# Mutational analysis of a minibinder against a DUF1934 protein

The target was a DUF1934 domain-containing protein from Fructilactobacillus.

Target sequence: MENEKKYQIIHVTVETKITQDGETETHDFSEEGQLVEINDLMYVRYLEHLDQQETPVTFKITDDKHVRLTRKAANDLMLDFVEGEKTKNHYQTPYGRMEIGALAQKVDVEVEHGAPKGHIFVDYALYSNNEKVGDYQIKLHFSL

Starting binder sequence: LPSREEGDLTAAEVREVMRGAYPDDPARAERDFRALMDLRRRDPGSERFDALLILYLLRAYLRV

Computed backbone of the complex, before any changes:
Amino acid sequence: MENEKKYQIIHVTVETKITQDGETETHDFSEEGQLVEINDLMYVRYLEHLDQQETPVTFKITDDKHVRLTRKAANDLMLDFVEGEKTKNHYQTPYGRMEIGALAQKVDVEVEHGAPKGHIFVDYALYSNNEKVGDYQIKLHFSL
Amino acid sequence: LPSREEGDLTAAEVREVMRGAYPDDPARAERDFRALMDLRRRDPGSERFDALLILYLLRAYLRV
């Protein structure tokens, strides 16, 4: 009967740290979300609630060193994190599409099957060409 | 980015970005707007200007 379900309901907590131009900000939030498994790939999805807007967020876990973040709103962002690599990504703005380099210095993913629970930790920098835009950290935990 | 051909943002557009980046601090928005426009005037085509613009756009339209 439940074989037709595509996902498990999870509780997601996220802590982000943003360091730009010498200033650091930390944000914490919690959301109800979904853990989805498709073809040995895991997806963590939730709706981020900010300023009365709902933004779909997806973390696609390819392996413990490769994660893709997608935020789909009026301003789409997709960041492909491959530990030790500077990836070429795109940032859609009201003023045009911009290319952004993402250098993930650390990608640490753990998923405990059967629980379920796990975490996604990403430490990365963003670049416009060779100019650093900022340094960022994401710490995501999920559980029942 | 040298290949970005969408045209430079006008001063008015940059000001809107700054207001979006600091909706609760208009003095900061104006101060940073003036600094950014001064940089563009001093160094047209600056890669630093582009990186700062992306920084402010991310702040205005993207929260993580």
């Amino acid at each position: 009967m439940e074989n037709e379900k595509k996902y498990q309901i999870i509780h997601v907590t996220v802590e982000t740290k943003i360091t730009q131009d010498g200033e650091t900000e930390t944000h914490d939030f919690s959301e109800e979300g979904q853990l989805v498994e498709i073809n040995d790939l895991m997806y963590v999805r939730y709706l981020e609630h900010l300023d009365q807007q709902e933004t779909p967020v997806t973390f696609k876990i390819t392996d413990d060193k490769h994660v893709r973040l997608t935020r789909k709103a009026a301003n789409d962002l997709m960041l492909d994190f491959v530990e030790g690599e500077k990836t070429k990504n795109h940032y859609q703005t009201p003023y045009g599409r911009m290319e952004i380099g993402a250098l993930a210095q650390k990608v640490d993913v753990e998923v405990e099957h059967g629980a379920p629970k796990g975490h996604i930790f990403v430490d990365y920098a963003l670049y416009s060409n060779n100019e650093k835009v900022g340094d960022y950290q994401i710490k995501l935990h999920f559980s029942l | 980015l040298p290949s970005r051909e969408e045209g430079d943002l006008t001063a008015a557009e940059v000001r809107e970005v700054m207001r979006g980046a600091y909706p609760d601090d208009p003095a900061r928005a104006e101060r940073d707007f003036r600094a950014l426009m001064d940089l563009r005037r001093r160094d047209p085509g600056s890669e630093r200007f582009d990186a700062l613009l992306i920084l402010y756009l991310l702040r205005a339209y993207l929260r993580v």

All structures and mutational effects described here were predicted by computation, and none was measured in an experiment.

## 1. Val64Lys

Against the starting design, Val64Lys likely tied on predicted binding. The binder's terminal valine had rested against target Thr16 and made a backbone hydrogen bond to it, whereas lysine only grazed target Glu48, Leu50 and Asp51. Some neighboring packing was also lost, but binder Tyr61 gained hydrogen bonds to the backbone of target Arg71 and Asn75, perhaps in compensation. The starting sequence remained the working design.

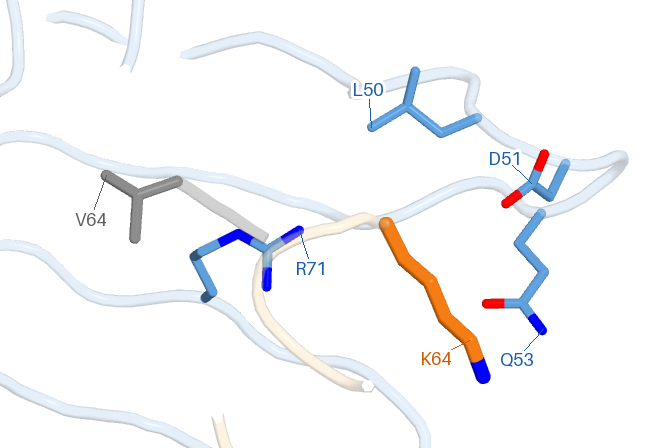
Val64Lys near target Leu50, Asp51 and Arg71, with the old binder overlaid on the new pose, the old side chain gray, the new one orange and target residues blue. In every panel, a dashed line is a polar contact in that particular model; a bond that most other predictions lack is treated as absent in the text.

## 2. Glu13Phe

The binding prediction for Glu13Phe was a loss. Glu13, in the binder's first helix, had lain against target Tyr95. Although phenylalanine can pair well with another aromatic ring, this candidate could not be placed reliably on the target, so the cause remained uncertain. Glutamate was retained.

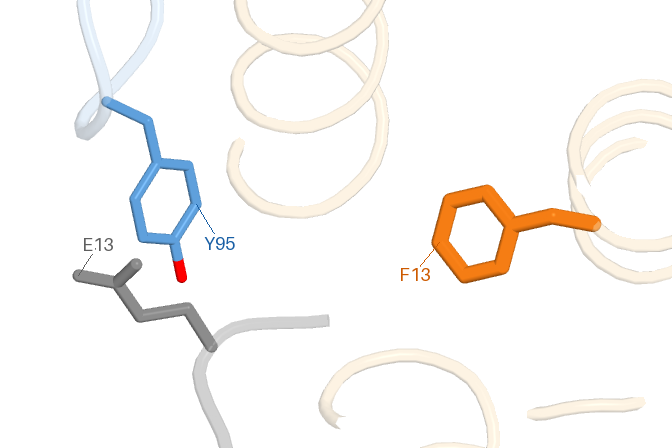
Glu13Phe beside target Tyr95, with the variant overlaid on the earlier pose.

## 3. Leu9Ala

With Leu9Ala engineered into it, the binder was expected to be a looser partner. Leu9, in the loop before the first helix, had also contacted target Tyr95. No dependable model of the new complex emerged, but a methyl group probably could not cover the ring as leucine had. The mutation was dropped.

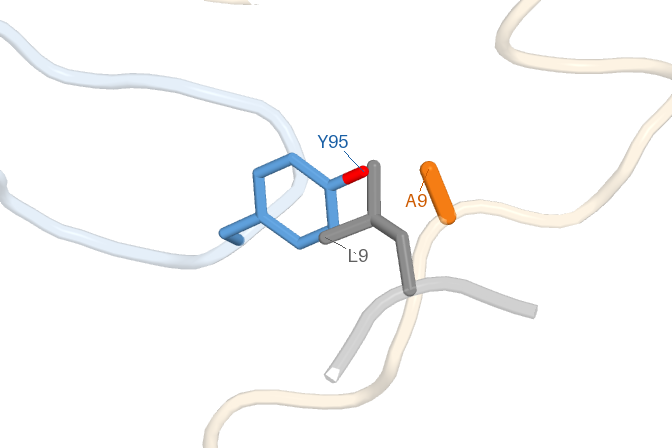
Leu9Ala shown with target Tyr95.

## 4. Tyr61Met

With Tyr61Met, the modelled complex seemed more loosely bound. Tyr61, in the binder's third helix, had sat against Asn75 and Pro94 in the target's loops. A flexible methionine may have been a poor substitute for a broad, rigid ring, although the candidate's placement was too uncertain to confirm this. Tyrosine stayed.

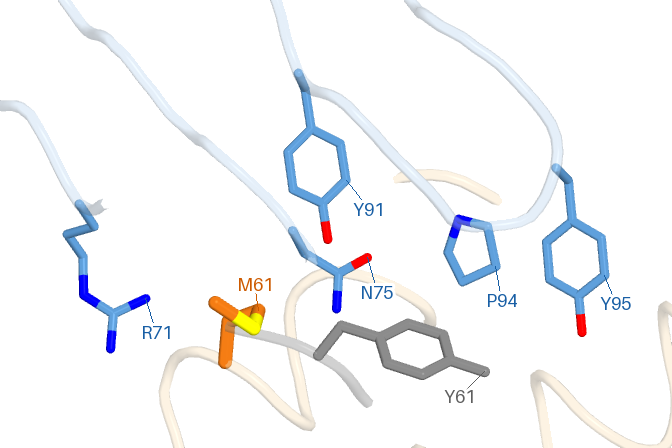
Tyr61Met among target Arg71, Asn75, Tyr91, Pro94 and Tyr95.

## 5. Arg59Trp

Against the working design, Arg59Trp likely lost on predicted binding. Arg59 had formed a salt bridge from the binder's third helix to target Glu25. Bulky, neutral tryptophan could not supply that charge pairing, a plausible explanation in the absence of a trustworthy bound structure. Arginine was kept.

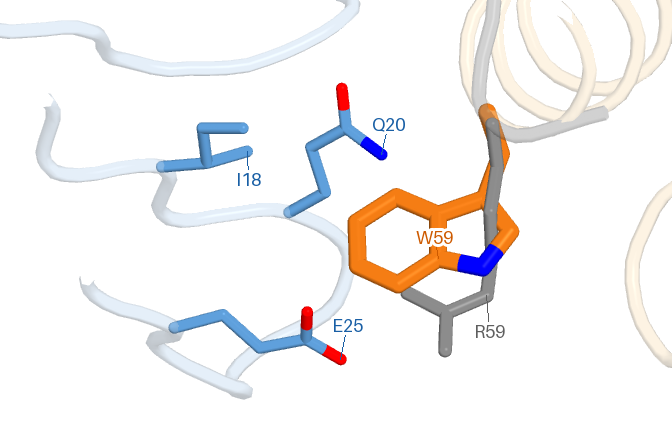
Arg59Trp near target Ile18, Gln20 and Glu25.

## 6. Arg48Lys

For Arg48Lys, the prediction was essentially no change in binding. Arg48, also in the binder's third helix, had made a salt bridge with target Asp21. Lysine preserved the positive charge but merely brushed target Glu131, suggesting that this particular bridge was dispensable. The working design stayed as it was.

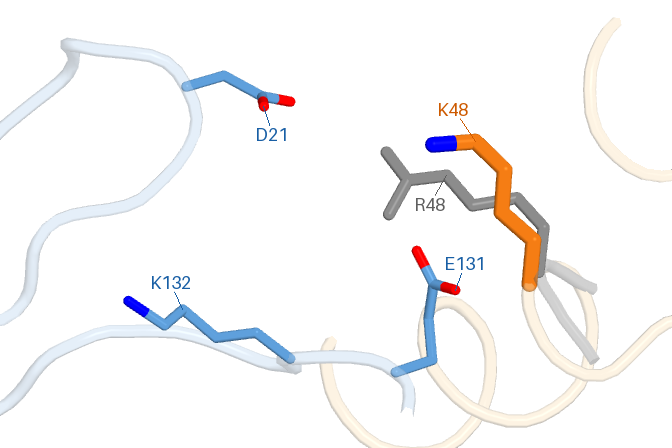
Arg48Lys with target Asp21, Glu131 and Lys132.

## 7. Arg48Tyr

Arg48Tyr was predicted to make the binder a looser partner and was set aside. Tyrosine could not reproduce the salt bridge to target Asp21, and no reliable binding arrangement was found. Since lysine had been tolerated without that bridge, the position may have needed a positive or flexible side chain near the target's acidic residues.

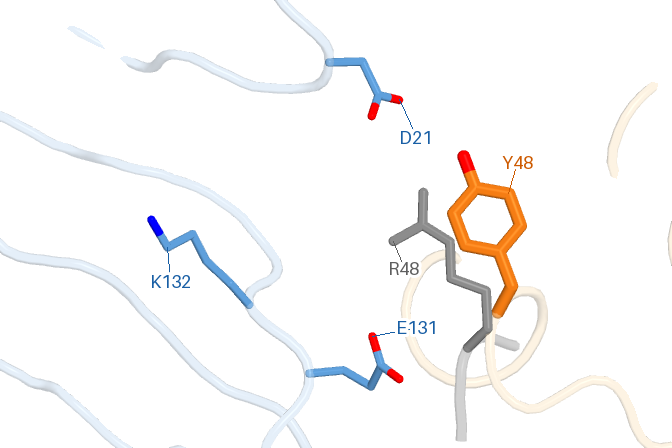
Arg48Tyr with target Asp21, Glu131 and Lys132.

## 8. Leu55Asp

With Leu55Asp, the computed complex appeared less tightly bound. Leu55, in the binder's third helix, had leaned against target Gln20, while the contacts of aspartate could not be established. Partly burying a carboxylate carries a cost in lost hydration, and aspartate also forms helices poorly. Either could have contributed, and the candidate was discarded.

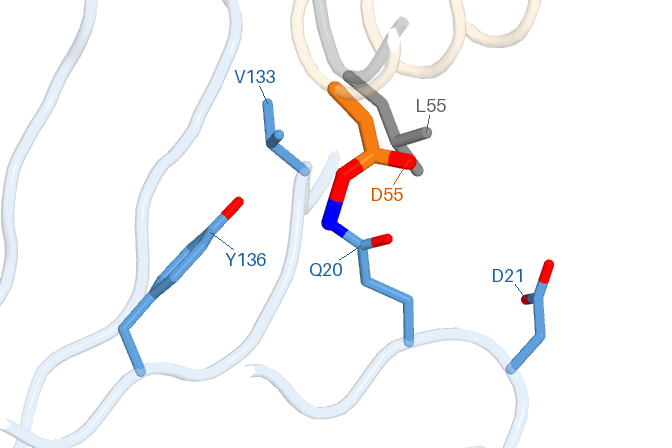
Leu55Asp near target Gln20, Asp21, Val133 and Tyr136.

## 9. Leu62Ala

Against the working design, Leu62Ala likely won on predicted binding. Leu62, just beyond the binder's third helix, had touched target Arg71 and Leu77. Alanine kept the Leu77 contact, met target Tyr91, and formed backbone hydrogen bonds to Arg71 and Tyr91.

Nearby, binder Leu58 reached target Leu77, and binder Tyr61 made a main-chain hydrogen bond with target Ala74. The smaller side chain probably let this segment settle closer, outweighing a new approach between the like charges of binder Asp24 and target Asp51. This candidate became the working design.

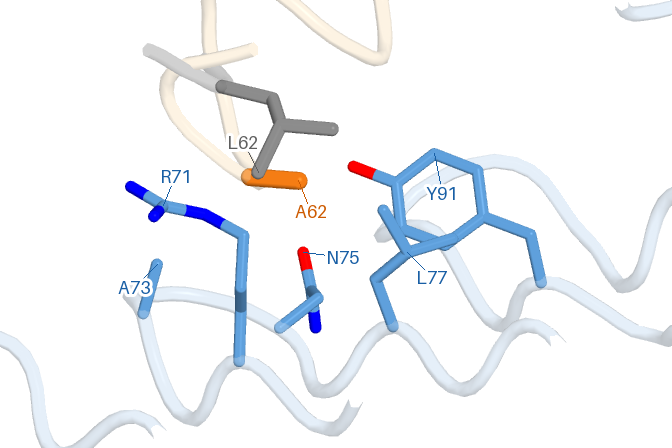
Leu62Ala among target Arg71, Ala73, Asn75, Leu77 and Tyr91.

## 10. Ser3Glu

The binding prediction for Ser3Glu was about unchanged. Ser3, in the binder's N-terminal loop, had lacked a stable partner. Glutamate formed a hydrogen bond to target His90 and a salt bridge with target Arg97, whose backbone also paired with binder Pro2 and Arg4.

However, the new charge lay near target Glu99, and binder Leu55 and Leu58 lost contact with target Val133 and Ile100, respectively. These costs may have cancelled the gains, and the mutation was not adopted.

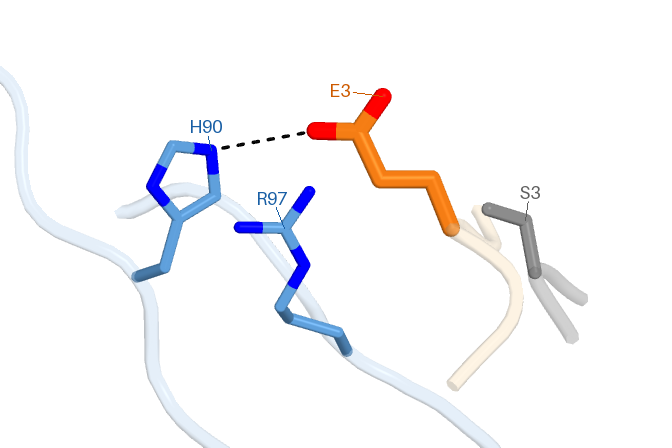
Ser3Glu beside target His90 and Arg97.

## 11. Glu47Lys

Carrying Glu47Lys, the binder was expected to hold the target more loosely. Glu47, in its third helix, had sat near the like charge of target Glu131, but lysine made only marginal contact there and formed no salt bridge. A bridge between binder Arg63 and target Asp51 also disappeared. The local contacts did not explain the loss, and glutamate stayed.

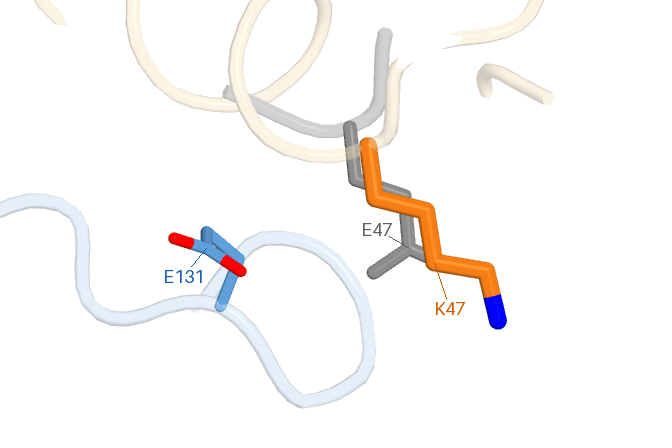
Glu47Lys shown with target Glu131.

## 12. Val64Glu

With Val64Glu, the modelled complex seemed more loosely bound. In the working design, the terminal valine now lay against target Tyr136, whereas glutamate only skimmed target Leu50 and Asp51. Binder Arg48 lost its bridge to target Asp21, and binder Tyr61 its bond to target Ala74. Because lysine had been tolerated earlier, negative charge near Asp51 was a likelier cause than removal of valine alone. The mutation was rejected.

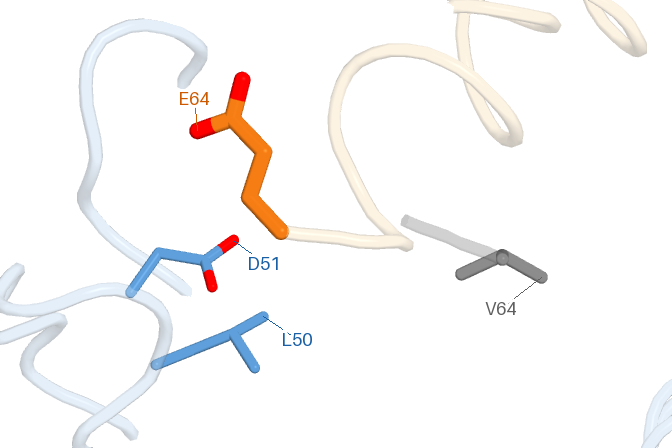
Val64Glu near target Leu50 and Asp51, with the old binder overlaid on the new pose.

## 13. Leu58Phe

Against the working design, Leu58Phe likely lost by a wide margin on predicted binding. Leu58 had projected from the binder's third helix toward target Leu77, Tyr91 and Ile100. Phenylalanine exchanged Ile100 for target Leu126, while backbone hydrogen bonds from binder Leu57 to target Tyr91 and from binder Tyr61 to target Ala74 vanished. The ring suited the hydrophobic surroundings chemically, but its bulk probably displaced the helix. Leucine was retained.

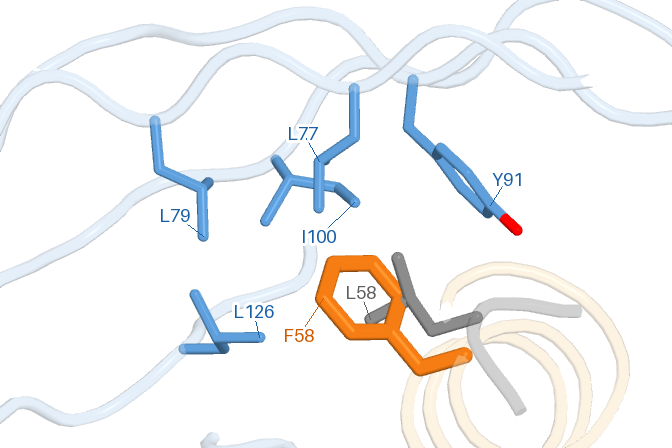
Leu58Phe among target Leu77, Leu79, Tyr91, Ile100 and Leu126.

## 14. Ile54Trp

The binding prediction for Ile54Trp was a large loss. Binder Ile54, one helical turn before Leu58, had nestled against target Met98, Ile100, Ser128 and Val133. Tryptophan kept these neighbors and added target Leu126.

Farther along, however, binder Leu57 lost its backbone hydrogen bond to target Tyr91 and its contact with target Thr93. Binder Leu58 also parted from Tyr91, which binder Tyr61 engaged instead. The larger residue apparently added local contact at the expense of the whole helix's fit, and it was not kept.

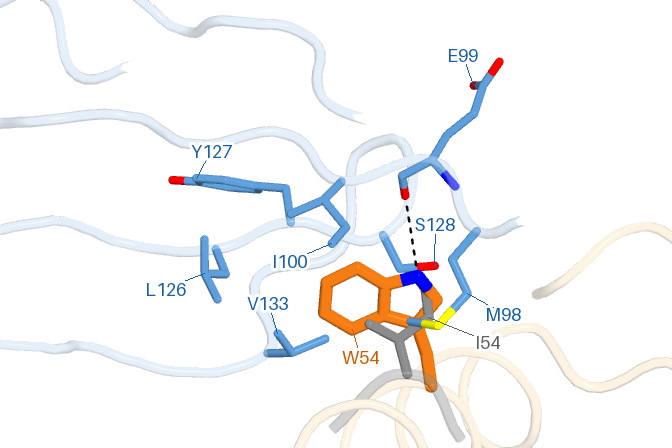
Ile54Trp among target Met98, Ile100, Leu126, Ser128 and Val133.

## 15. Leu55Ala

With Leu55Ala built in, the binder was predicted to be a tighter partner. Leucine had contacted target Gln20 and Val133, and alanine retained only Gln20. The potentially repulsive approach of binder Asp24 to target Asp51 disappeared, but so did the contact of binder Leu58 with target Ile100 and the bond from binder Tyr61 to target Ala74.

Contacts alone therefore gave no clear explanation. Together with the aspartate result, the gain suggested a preference for a small, uncharged residue that favors a helix. Leu55Ala joined Leu62Ala in the working design.

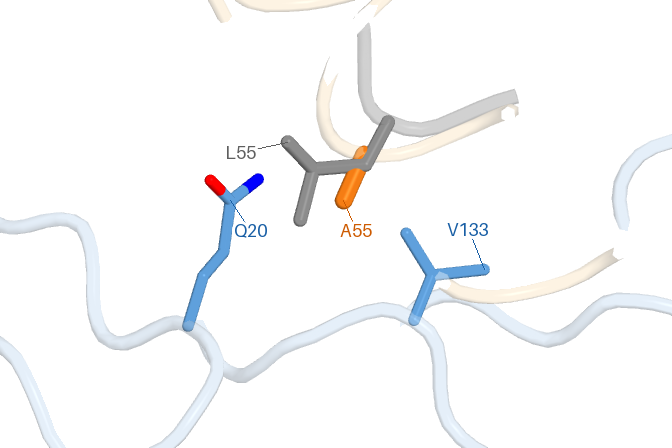
Leu55Ala beside target Gln20 and Val133.

## 16. Glu47Asn

With Glu47Asn, the computed complex seemed about as tightly bound as before. Neutral asparagine rested against target Glu131 without the former pairing of like charges, while binder Arg48 lost its contact with that residue. Neither removing nor reversing the charge at position 47 had helped, so the repulsion was probably minor. The working design was unchanged.

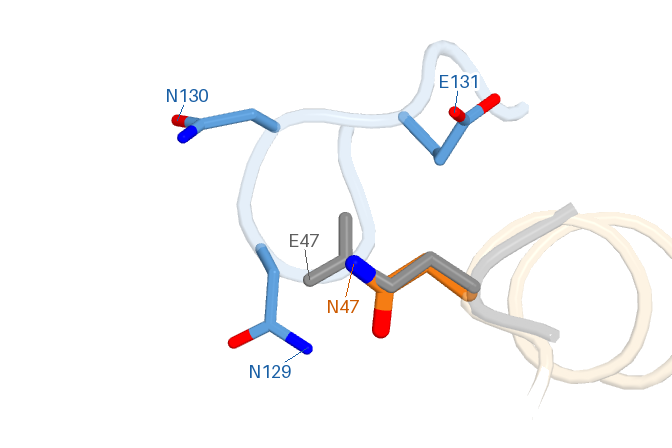
Glu47Asn near target Asn129, Asn130 and Glu131.

## 17. Glu6Pro

Against the working design, Glu6Pro likely won by a wide margin on predicted binding. Glu6, in the binder's N-terminal loop, had made no persistent contact, whereas proline settled against target Met98. Binder Pro2 and Arg4 gained main-chain hydrogen bonds with target Arg97. Elsewhere, binder Glu47 came to rest on target Glu131, and binder Ile54 left target Ser128.

The same main-chain bonds had appeared with Ser3Glu without a net benefit, so they were unlikely to be the whole explanation. Proline restricts backbone rotation, and it may have held the loop in a suitable shape while adding nonpolar contact. The mutation was carried forward.

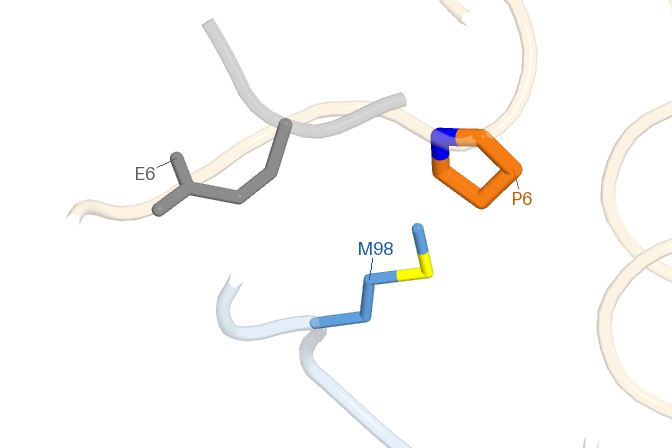
Glu6Pro beside target Met98, with the old binder overlaid on the new pose.

## 18. Arg63Gln

For Arg63Gln, the prediction was no appreciable change in binding. Arg63, in the binder's C-terminal tail, had lain along target His27 and Leu50 and made a backbone hydrogen bond to target Arg71. Glutamine kept only a glancing contact with Leu50, which suggested that those interactions contributed little overall. The mutation was not adopted.

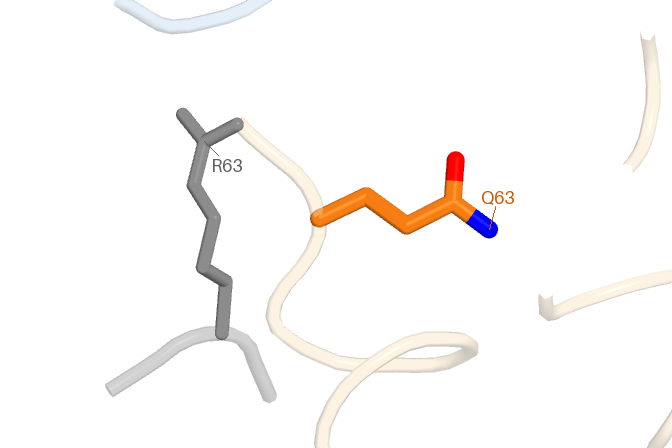
Arg63Gln with the old binder overlaid on the new pose and no target residue close enough to draw.

## The final design and the target's preferences

The best design combined Glu6Pro/Leu55Ala/Leu62Ala and was predicted to bind far better than the starting design, with a confidently modelled interface.

Final binder sequence: LPSREPGDLTAAEVREVMRGAYPDDPARAERDFRALMDLRRRDPGSERFDALLIAYLLRAYARV

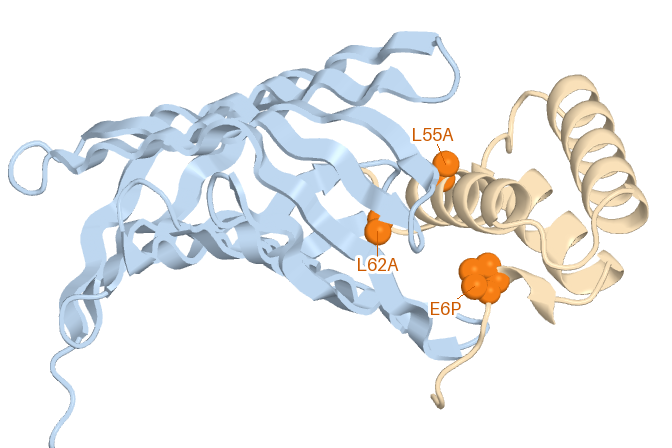
The whole final complex, with the target pale blue, the binder pale orange and the side chains changed by Glu6Pro/Leu55Ala/Leu62Ala as orange spheres.

The predictions favored a binder whose third helix laid the medium-sized aliphatic side chains of Ile54, Leu57 and Leu58 across target Leu77, Tyr91, Met98, Ile100 and Val133. Beside this core, alanine was preferred to leucine at binder positions 55 and 62. Binder Leu9, Glu13 and the aromatic Tyr61 surrounded the target loop bearing Pro94 and Tyr95, and each fared better than its one tested replacement. Proline was strongly favored at binder position 6, next to target Met98.

Positive side chains were favored at binder positions 48 and 59, near target Asp21 and Glu25, while binder positions 3, 47, 63 and 64 each accepted a substitution without benefit. The changes to avoid in the binder, according to the predictions, were above all aromatic bulk at 54 and 58, followed by aromatic replacements at 13, 48 and 59, negative charge at 55 and 64, lysine at 47, and removal of the leucine at 9 or the ring at 61.